Student: The target is the cellobiose-specific phosphotransferase system component IIA from Pseudogracilibacillus auburnensis. Its helical face mixes greasy side chains with amides and charges, so how does a binder cover the first without stranding the others? We start from an 89-residue minibinder.

Target: MEHEIIQLIVHSMDATELFLESITKAKNNNWNEVKQLINEGNQRLKKAQKVREIFLKNENCEEIEQSLKIAIALQSVKNAEVVKENCIAFSSYFKKMSRLENIPI

Starting binder: MLEFFEKLISNKQEIKEDAKKLHKKLLKRYKKLKKKLASSSDDDDDDDDVEELAAEIKFFEILLRKSRRLIEKIEEIKEFFEELAKEAQ

The predicted pose of the binder on its target:
């Protein structure tokens, strides 16, 4: 139980950090690194989502502290999913802005 | 366009608050582990249990460092979006 909660947290934090770094690379036009970081982030996110499915299926938490740990860990997965959507939307937007700036005056 | 950046900024603020909650829970657990080690010092002759607890404490120190870095990164990206929102008017 605690091991799986920690795995959930670690994978979620890793995914979130990778997606956030992809935004940093996008602002510097490092699009190959953006692609790599999103792919690595997705790999970590998939691992976190797998652990989440275990908890959502059959978790009976008798202790309030244990239930709060699970809730916080599940929120970490949701936060990684939100950051993924944000980094994809930002990259799409910023790529369009870069093309417009290349228009000759 | 401004609405796009305002939504991204709002999302990052919410995620930062959630990351802070996670950090507090990790810190609470870390403090419990350190207290447990102090009460299980050399008077407990099971060195394997003490060594395992010390390893768990060290692992949580790594988690706390990762968590703090994550909070800092979220704030950095939020500030970047705030700058872009100003430029977009």
């Amino acid at each position: 139980m605690e091991h799986e909660i920690i795995q959930l947290i670690v994978h979620s934090m890793d995914a979130t950090e990778l997606f956030l770094e992809s935004i940093t690379k996008a602002k510097n036009n490092n699009w190959n690194e953006v692609k790599q970081l999103i792919n690595e982030g997705n790999q970590r996110l998939k691992k976190a989502q797998k652990v989440r499915e275990i908890f959502l299926k059959n978790e009976n938490c008798e202790e309030i502290e244990q239930s709060l740990k699970i809730a916080i860990a599940l929120q970490s997965v949701k936060n990684a999913e939100v950051v993924k959507e944000n980094c994809i939307a930002f990259s799409s937007y910023f790529k369009k802005m870069s093309r417009l700036e290349n228009i000759p005056i | 366009m401004l609405e796009f950046f305002e939504k991204l900024i709002s999302n990052k603020q919410e995620i930062k608050e959630d990351a802070k909650k996670l950090h507090k829970k990790l810190l609470k657990r870390y403090k419990k582990l350190k207290k447990k080690l102090a009460s299980s010092s050399d008077d407990d002759d099971d060195d394997d249990d003490v060594e395992e607890l010390a390893a768990e404490i060290k692992f949580f120190e790594i988690l706390l460092r990762k968590s703090r870095r994550l909070i800092e990164k979220i704030e950095e990206i939020k500030e970047f979006f705030e700058e872009l929102a100003k430029e977009a008017q």

Tutor: Nonpolar groups need a close fit, while polar ones need a partner or access to water. All the structures and binding outcomes here come from computer prediction, with nothing measured experimentally. Each design makes swaps in the best binder so far, the incumbent.

Student: What happens with Met1 to Asp, Leu26 to Ile and Lys32 to Ser?

Tutor: The design underperforms in silico. Met1 rests against the target's Tyr93, which Asp only grazes. Ile26 gains the target's Ile72, and position 32 stays out of contact. Losing nonpolar cover on the tyrosine may matter, but other contacts shift too.

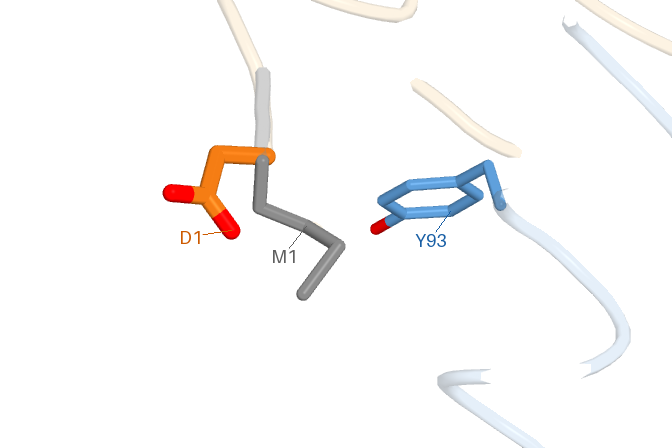
Met1 to Asp near the target's Tyr93, with the old binder laid onto the new pose; the old side chain is gray, the new one orange and the target's residues blue. Here and below, any dashes link polar atoms that lie close in one sampled model; the text counts only contacts that most of the models share.

Student: And Ile15 to Leu, Leu22 to Ile, Arg29 to Tyr and Phe80 to Thr?

Tutor: Predicted affinity falls sharply, and the binder has no reliable placement. All four original residues engage the target: Ile15 at Asn79, Val82 and Val83, Leu22 at Ile9 and Met13, Arg29 at Glu2, and Phe80 at Ile23, Lys27 and Phe90. The blame cannot be divided.

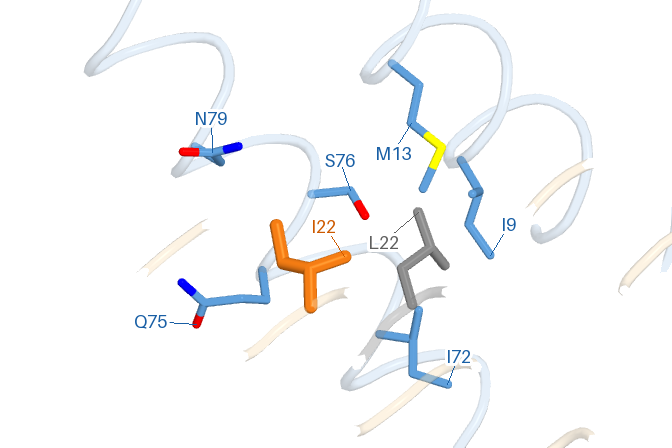
Leu22 to Ile, with the target's Ile9, Met13 and Ile72.

Student: What about Lys7 to Ser alone?

Tutor: It is predicted to be harmless, but no improvement, so the starting binder stays. Neither side chain keeps a contact with the target.

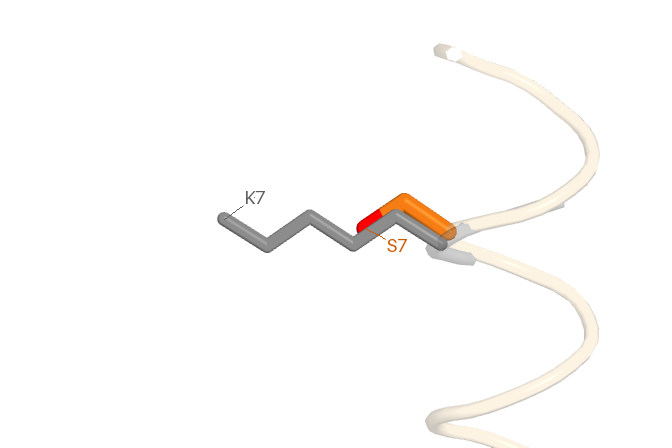
Lys7 to Ser, with no target residue close enough to draw.

Student: Leu63 to Gln with Leu84 to Phe?

Tutor: The pair is predicted to be very harmful, leaving the binding mode uncertain. Leu63 meets the target's Ile6, and Leu84 its Phe90. A polar amide at one site or a bulky ring at the other could spoil the fit.

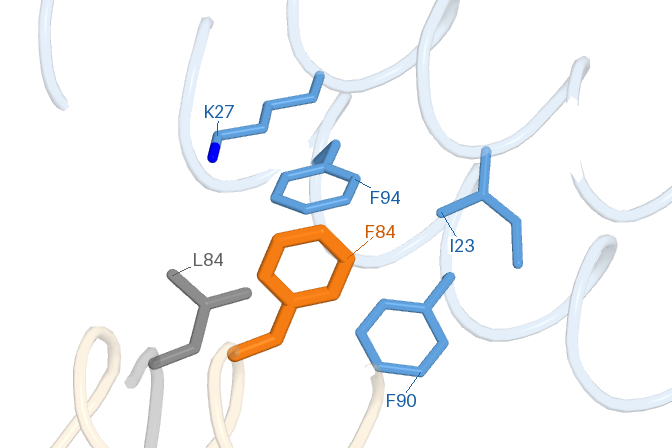
Leu84 to Phe, with the target's Ile23, Lys27, Phe90 and Phe94.

Student: Suppose we take Leu22 to Phe, Leu70 to Ile, Ile77 to Thr and Phe81 to Gln.

Tutor: That design badly underperforms in silico, with no trustworthy complex. In the incumbent, Leu70 covers the target's Met13, Thr16 and Glu17, while Ile77 and Phe81 cover its Leu20, Ile23 and Phe90 between them. Putting polar groups on that greasy patch is plausibly costly, though the reshaping at 22 and 70 may contribute.

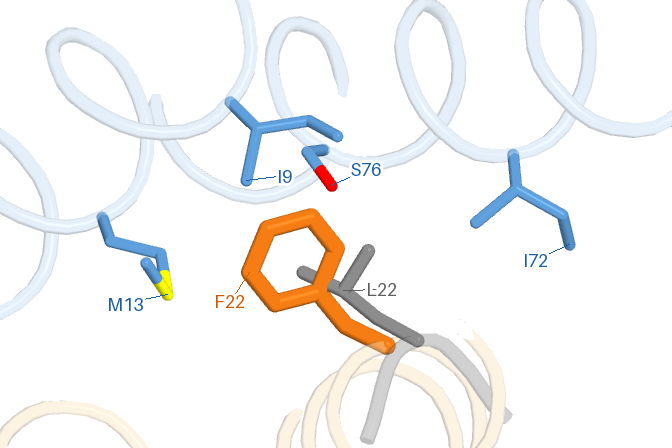
Leu22 to Phe, laid onto the earlier design's pose, with the target's Ile9, Met13 and Ile72.

Student: How does Ile15 to Thr fare by itself?

Tutor: Predicted affinity falls steeply, and this one swap is enough to unsettle the pose. Ile15 lies against the target's Asn79, Val82 and Val83. Threonine is also branched near the backbone, but it is smaller and carries a hydroxyl, so the valines seem to need isoleucine's fuller hydrocarbon surface.

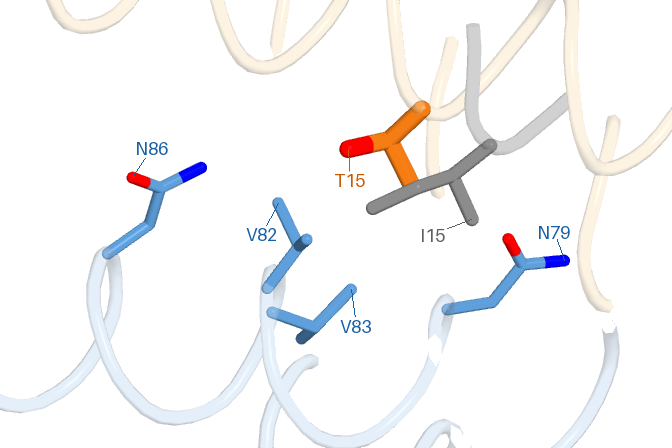
Ile15 to Thr, with the target's Asn79, Val82, Val83 and Asn86.

Student: And Phe5 to Tyr?

Tutor: It outperforms in silico and becomes the incumbent. Phe5 touches the target's Tyr93, whereas Tyr5 meets its Phe90, which the binder's Phe4 now reaches too. The rings may sit better in this aromatic cluster, although no hydrogen bond appears for the added hydroxyl.

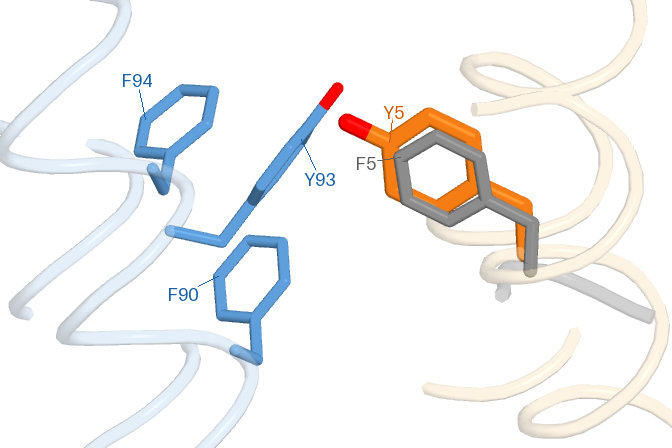
Phe5 to Tyr, with the target's Phe90, Tyr93 and Phe94.

Student: What of Met1 to Leu, Arg29 to Val, Phe60 to Ser and Glu87 to Asn?

Tutor: Together they are predicted to be severely harmful, and no dependable pose emerges. They remove Arg29's salt bridge to the target's Glu2 and the ring that Phe60 sets against its Ile6. Met1's contact with the target's Tyr93 is also at stake, while Glu87 has no lasting partner.

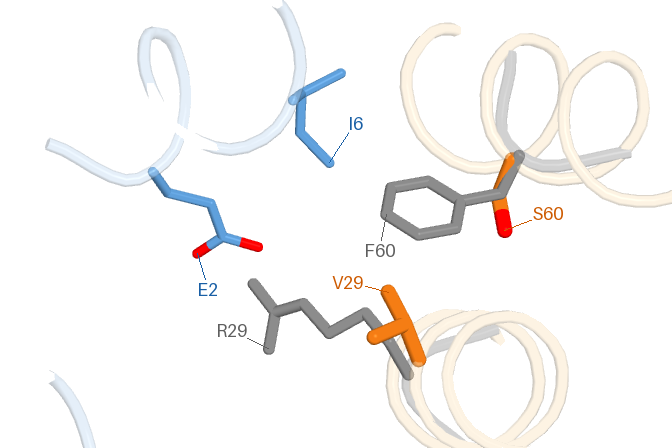
Arg29 to Val and Phe60 to Ser, laid onto the earlier design's pose, with the target's Glu2 and Ile6.

Student: Glu56 to Arg with Phe60 to Trp?

Tutor: Predicted affinity rises, and both are carried forward. Glu56 puts a negative charge near the target's Glu2; Arg removes that repulsion, though it has no steady partner yet. Trp60 keeps the contact with the target's Ile6 using a larger ring. Either could supply the gain.

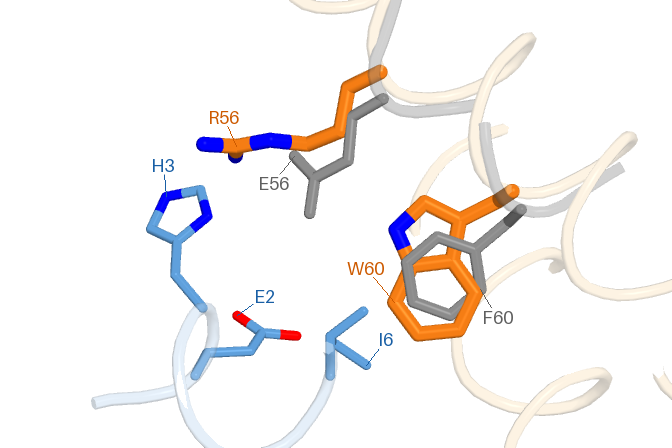
Phe60 to Trp and Glu56 to Arg, with the target's Glu2, His3 and Ile6.

Student: What about Arg29 to Thr and Ser67 to Ala?

Tutor: Predicted affinity holds about level, and the incumbent stays. Thr29 gives up the salt bridge to the target's Glu2, and Ala67, like Ser, only brushes its Met13. That bridge therefore looks dispensable here.

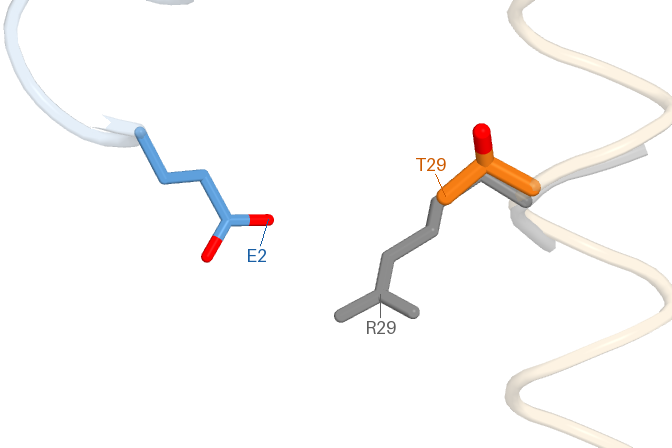
Arg29 to Thr, with the target's Glu2.

Student: And Asn11 to Asp, Arg29 to Thr and Phe80 to Ile?

Tutor: This design outperforms in silico and takes over as incumbent. Asp11 stays against the target's Val82 and adds a hydrogen bond to its Asn86, whose amide can donate to a carboxylate. Thr29 again drops the bridge, and Ile80 keeps the target's Lys27 but releases its Ile23 and Phe90. The new hydrogen bond is a plausible source of the gain, though it is not isolated.

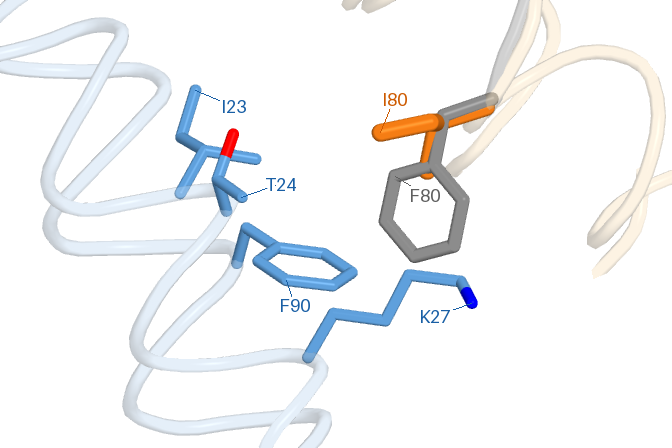
Phe80 to Ile, with the target's Ile23, Thr24, Lys27 and Phe90.

Student: How about Leu8 to Val, Ile15 to Ala, Lys25 to Arg and Leu84 to His?

Tutor: Predicted affinity falls a long way, and the binder cannot be placed with confidence. The original residues meet the target's Asn86, Asn79 and Val82, Ile72, and Phe90, respectively. Shrinking Ile15 is a strong suspect given the threonine result, but the other swaps may add to the damage.

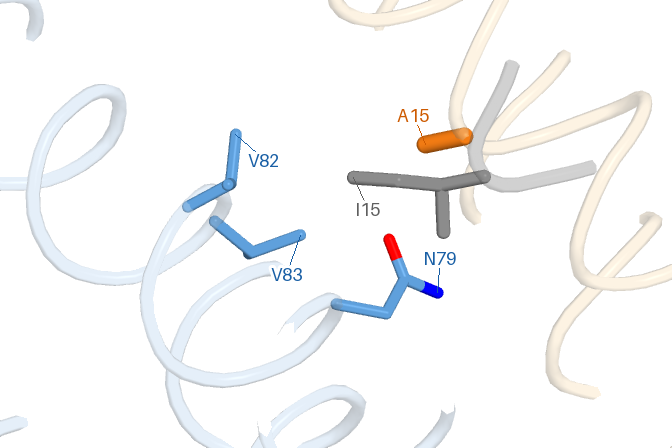
Ile15 to Ala, with the target's Asn79, Val82 and Val83.

Student: Lys12 to Met, Lys21 to Ile, Phe59 to Ile and Ile77 to Val?

Tutor: The set is predicted to be helpful, and all four enter the incumbent. Met12 gives up lysine's hydrogen bond to the target's Asn86 but stays on its Leu20, where an uncharged chain may fit better. Ile21 skims the target's Ile72, Ile59 retains its Ile6, and Val77 retains its Leu20 and Ile23. The binder's Leu84 also gains the target's Phe94. No single swap can take the credit.

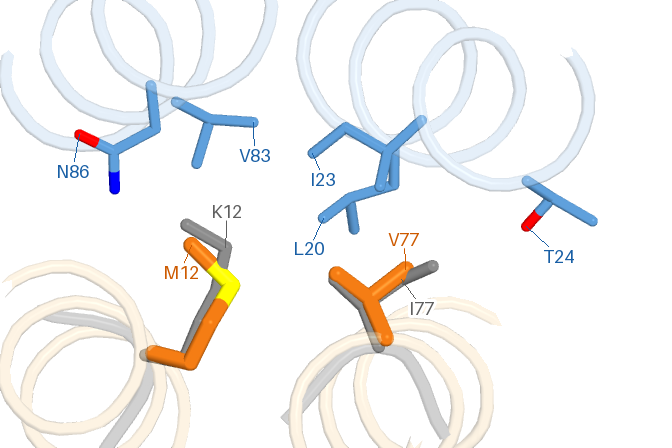
Ile77 to Val and Lys12 to Met, with the target's Leu20, Ile23, Val83 and Asn86.

Student: What follows from Tyr5 to Val, Met12 to Pro and Leu70 to Met?

Tutor: The design underperforms by a wide margin in silico. Val5 loses the target's Phe90 and Tyr93, both of which Tyr5 touches by now, and Pro12 loses its Leu20. Proline also lacks the backbone NH that a helix needs. Met70 preserves leucine's contacts and adds a backbone hydrogen bond with the target's Glu17, so it looks the least responsible.

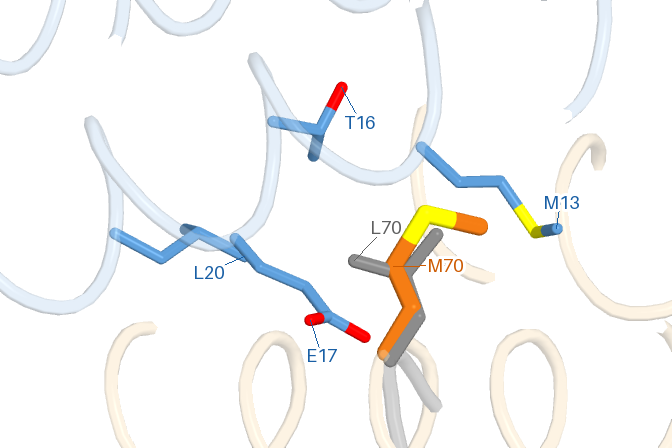
Leu70 to Met, with the target's Met13, Thr16, Glu17 and Leu20.

Student: And Asp18 to Gln with Lys25 to Asn?

Tutor: They are predicted to be harmless, with no gain to displace the incumbent. Gln18 trades a hydrogen bond to the target's Asn79 for contact with its Gln75, while still touching Asn79. Asn25 meets the target's Ile72 as lysine does. This stretch seems to accept different polar side chains.

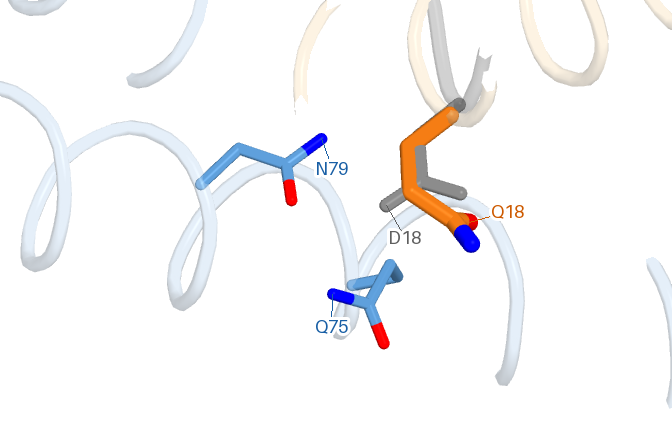
Asp18 to Gln, with the target's Gln75 and Asn79.

Student: What about Phe4 to Ala, Leu63 to Gln and Phe81 to Ile?

Tutor: Predicted affinity falls heavily. Ala4 keeps the target's Tyr93 but loses its Ala89 and Phe90. Ile81 keeps the target's Phe90 but loses its Ile23, and Gln63 leaves its Ile6, barely reaching Val10 and Met13. Nonpolar cover thins at both ends of the site, which probably explains the drop.

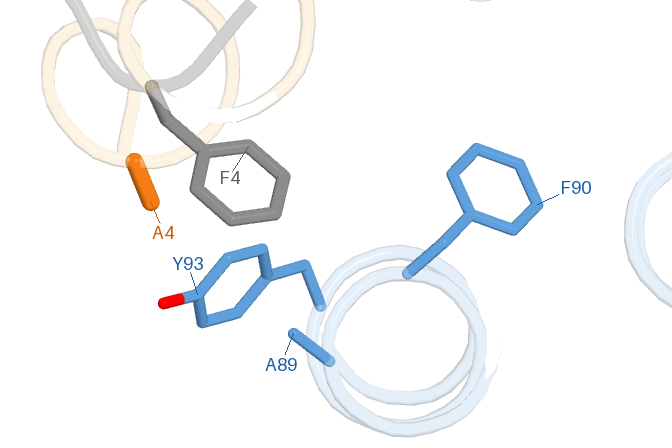
Phe4 to Ala, with the target's Ala89, Phe90 and Tyr93.

Student: Arg56 to Ile, Ile59 to Met and Ile80 to Trp?

Tutor: This one underperforms in silico. Ile56 forfeits the salt bridge that Arg56 now makes with the target's Glu2, while Met59 stays on its Ile6. Trp80 extends beyond the target's Lys27 to Ile23, Phe90 and Phe94, yet the binder's Met12 and Leu22 lose the target's Leu20 and Met13. The lost bridge, or a shift caused by the big ring, may outweigh the added surface.

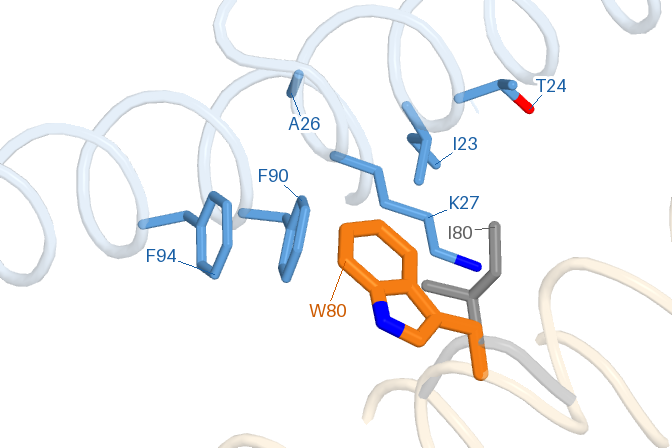
Ile80 to Trp, with the target's Ile23, Lys27, Phe90 and Phe94.

Student: How do Met1 to Val, Leu26 to Met and Leu63 to Glu fare?

Tutor: They are predicted to be harmful. Val1 still meets the target's Tyr93, and Met26 improves on leucine's glancing contact by reaching its Ile9 and Met13. Glu63, however, moves from the target's Ile6 to its Val10. A charge among those hydrocarbon groups is a likely cost, consistent with both Gln63 designs.

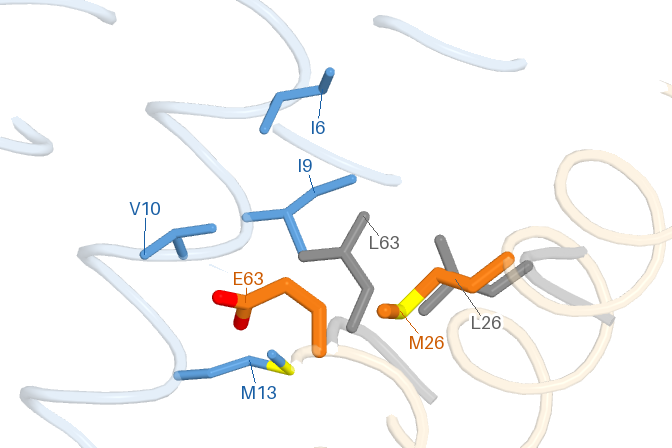
Leu63 to Glu and Leu26 to Met, with the target's Ile6, Ile9, Val10 and Met13.

Student: And Leu22 to Ile, Trp60 to Thr, Lys66 to Met and Arg69 to His?

Tutor: Predicted affinity falls. Ile22 keeps the target's Ile72 and gains its Ser76 but loses Ile9 and Met13, while Thr60 lets go of its Glu2 and Ile6. Met66 meets the target's Val10 and Met13 without lysine's salt bridge to Asp14, and His69 has only a hydrogen bond where arginine bridges to the target's Glu17. Lost packing and lost charge pairing could both contribute.

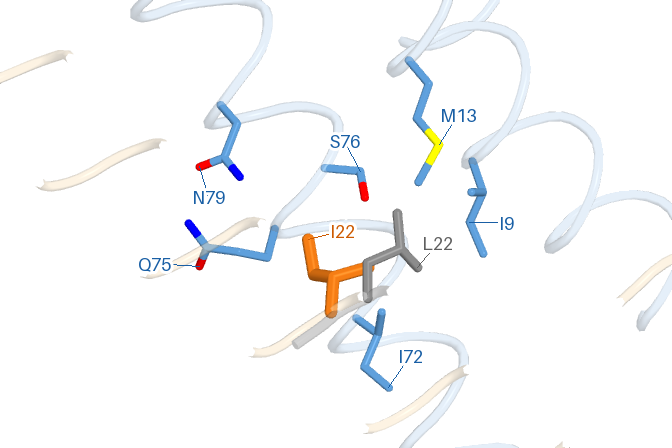
Leu22 to Ile, with the target's Ile9, Met13, Ile72 and Ser76.

Student: Which design is best overall?

Tutor: The incumbent formed by Lys12 to Met, Lys21 to Ile, Phe59 to Ile and Ile77 to Val. It also inherits Tyr5, Asp11, Thr29, Arg56, Trp60 and Ile80. It far outperforms the start in silico, with a confidently predicted interface.

Final binder: MLEFYEKLISDMQEIKEDAKILHKKLLKTYKKLKKKLASSSDDDDDDDDVEELAARIKIWEILLRKSRRLIEKIEEVKEIFEELAKEAQ

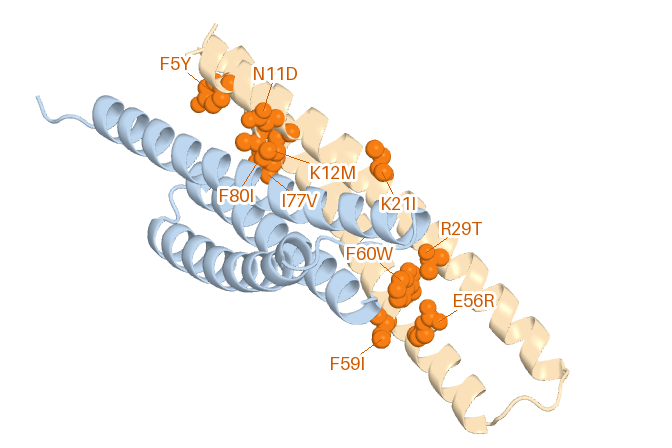
The whole final complex, with the target pale blue, the binder pale orange and side chains that differ from the start as orange spheres.

Student: So what does this target want from a binder?

Tutor: The predictions favor nonpolar cover along both binder helices. The clearest single-swap evidence supports Ile15 against the target's Val82 and Val83, and Tyr5 beside its Phe90 and Tyr93. Grouped swaps suggest keeping the binder's Phe4, Phe81 and Leu84 around the target's Phe90, Met12 and Val77 on its Leu20, and Leu22 on its Ile9 and Met13. They also favor an aromatic at binder position 60 and nonpolar residues at 59 and 63 by the target's Ile6.

Among polar contacts, the best design pairs binder Arg56, Lys66, Arg69 and Lys73 with the target's Glu2, Asp14, Glu17 and Glu21, and binder Asp11 with its Asn86. Binder positions 7, 18, 25 and 29 appear more forgiving.

The predictions argue against shrinking Ile15 or making it polar. Less directly, they discourage polar residues at binder position 63, a proline within the helix, a negative charge facing the target's Glu2, and stripping the binder's interface rings at 4, 5, 60 and 81. Extra bulk is no guarantee of gain, as the Trp80 design shows.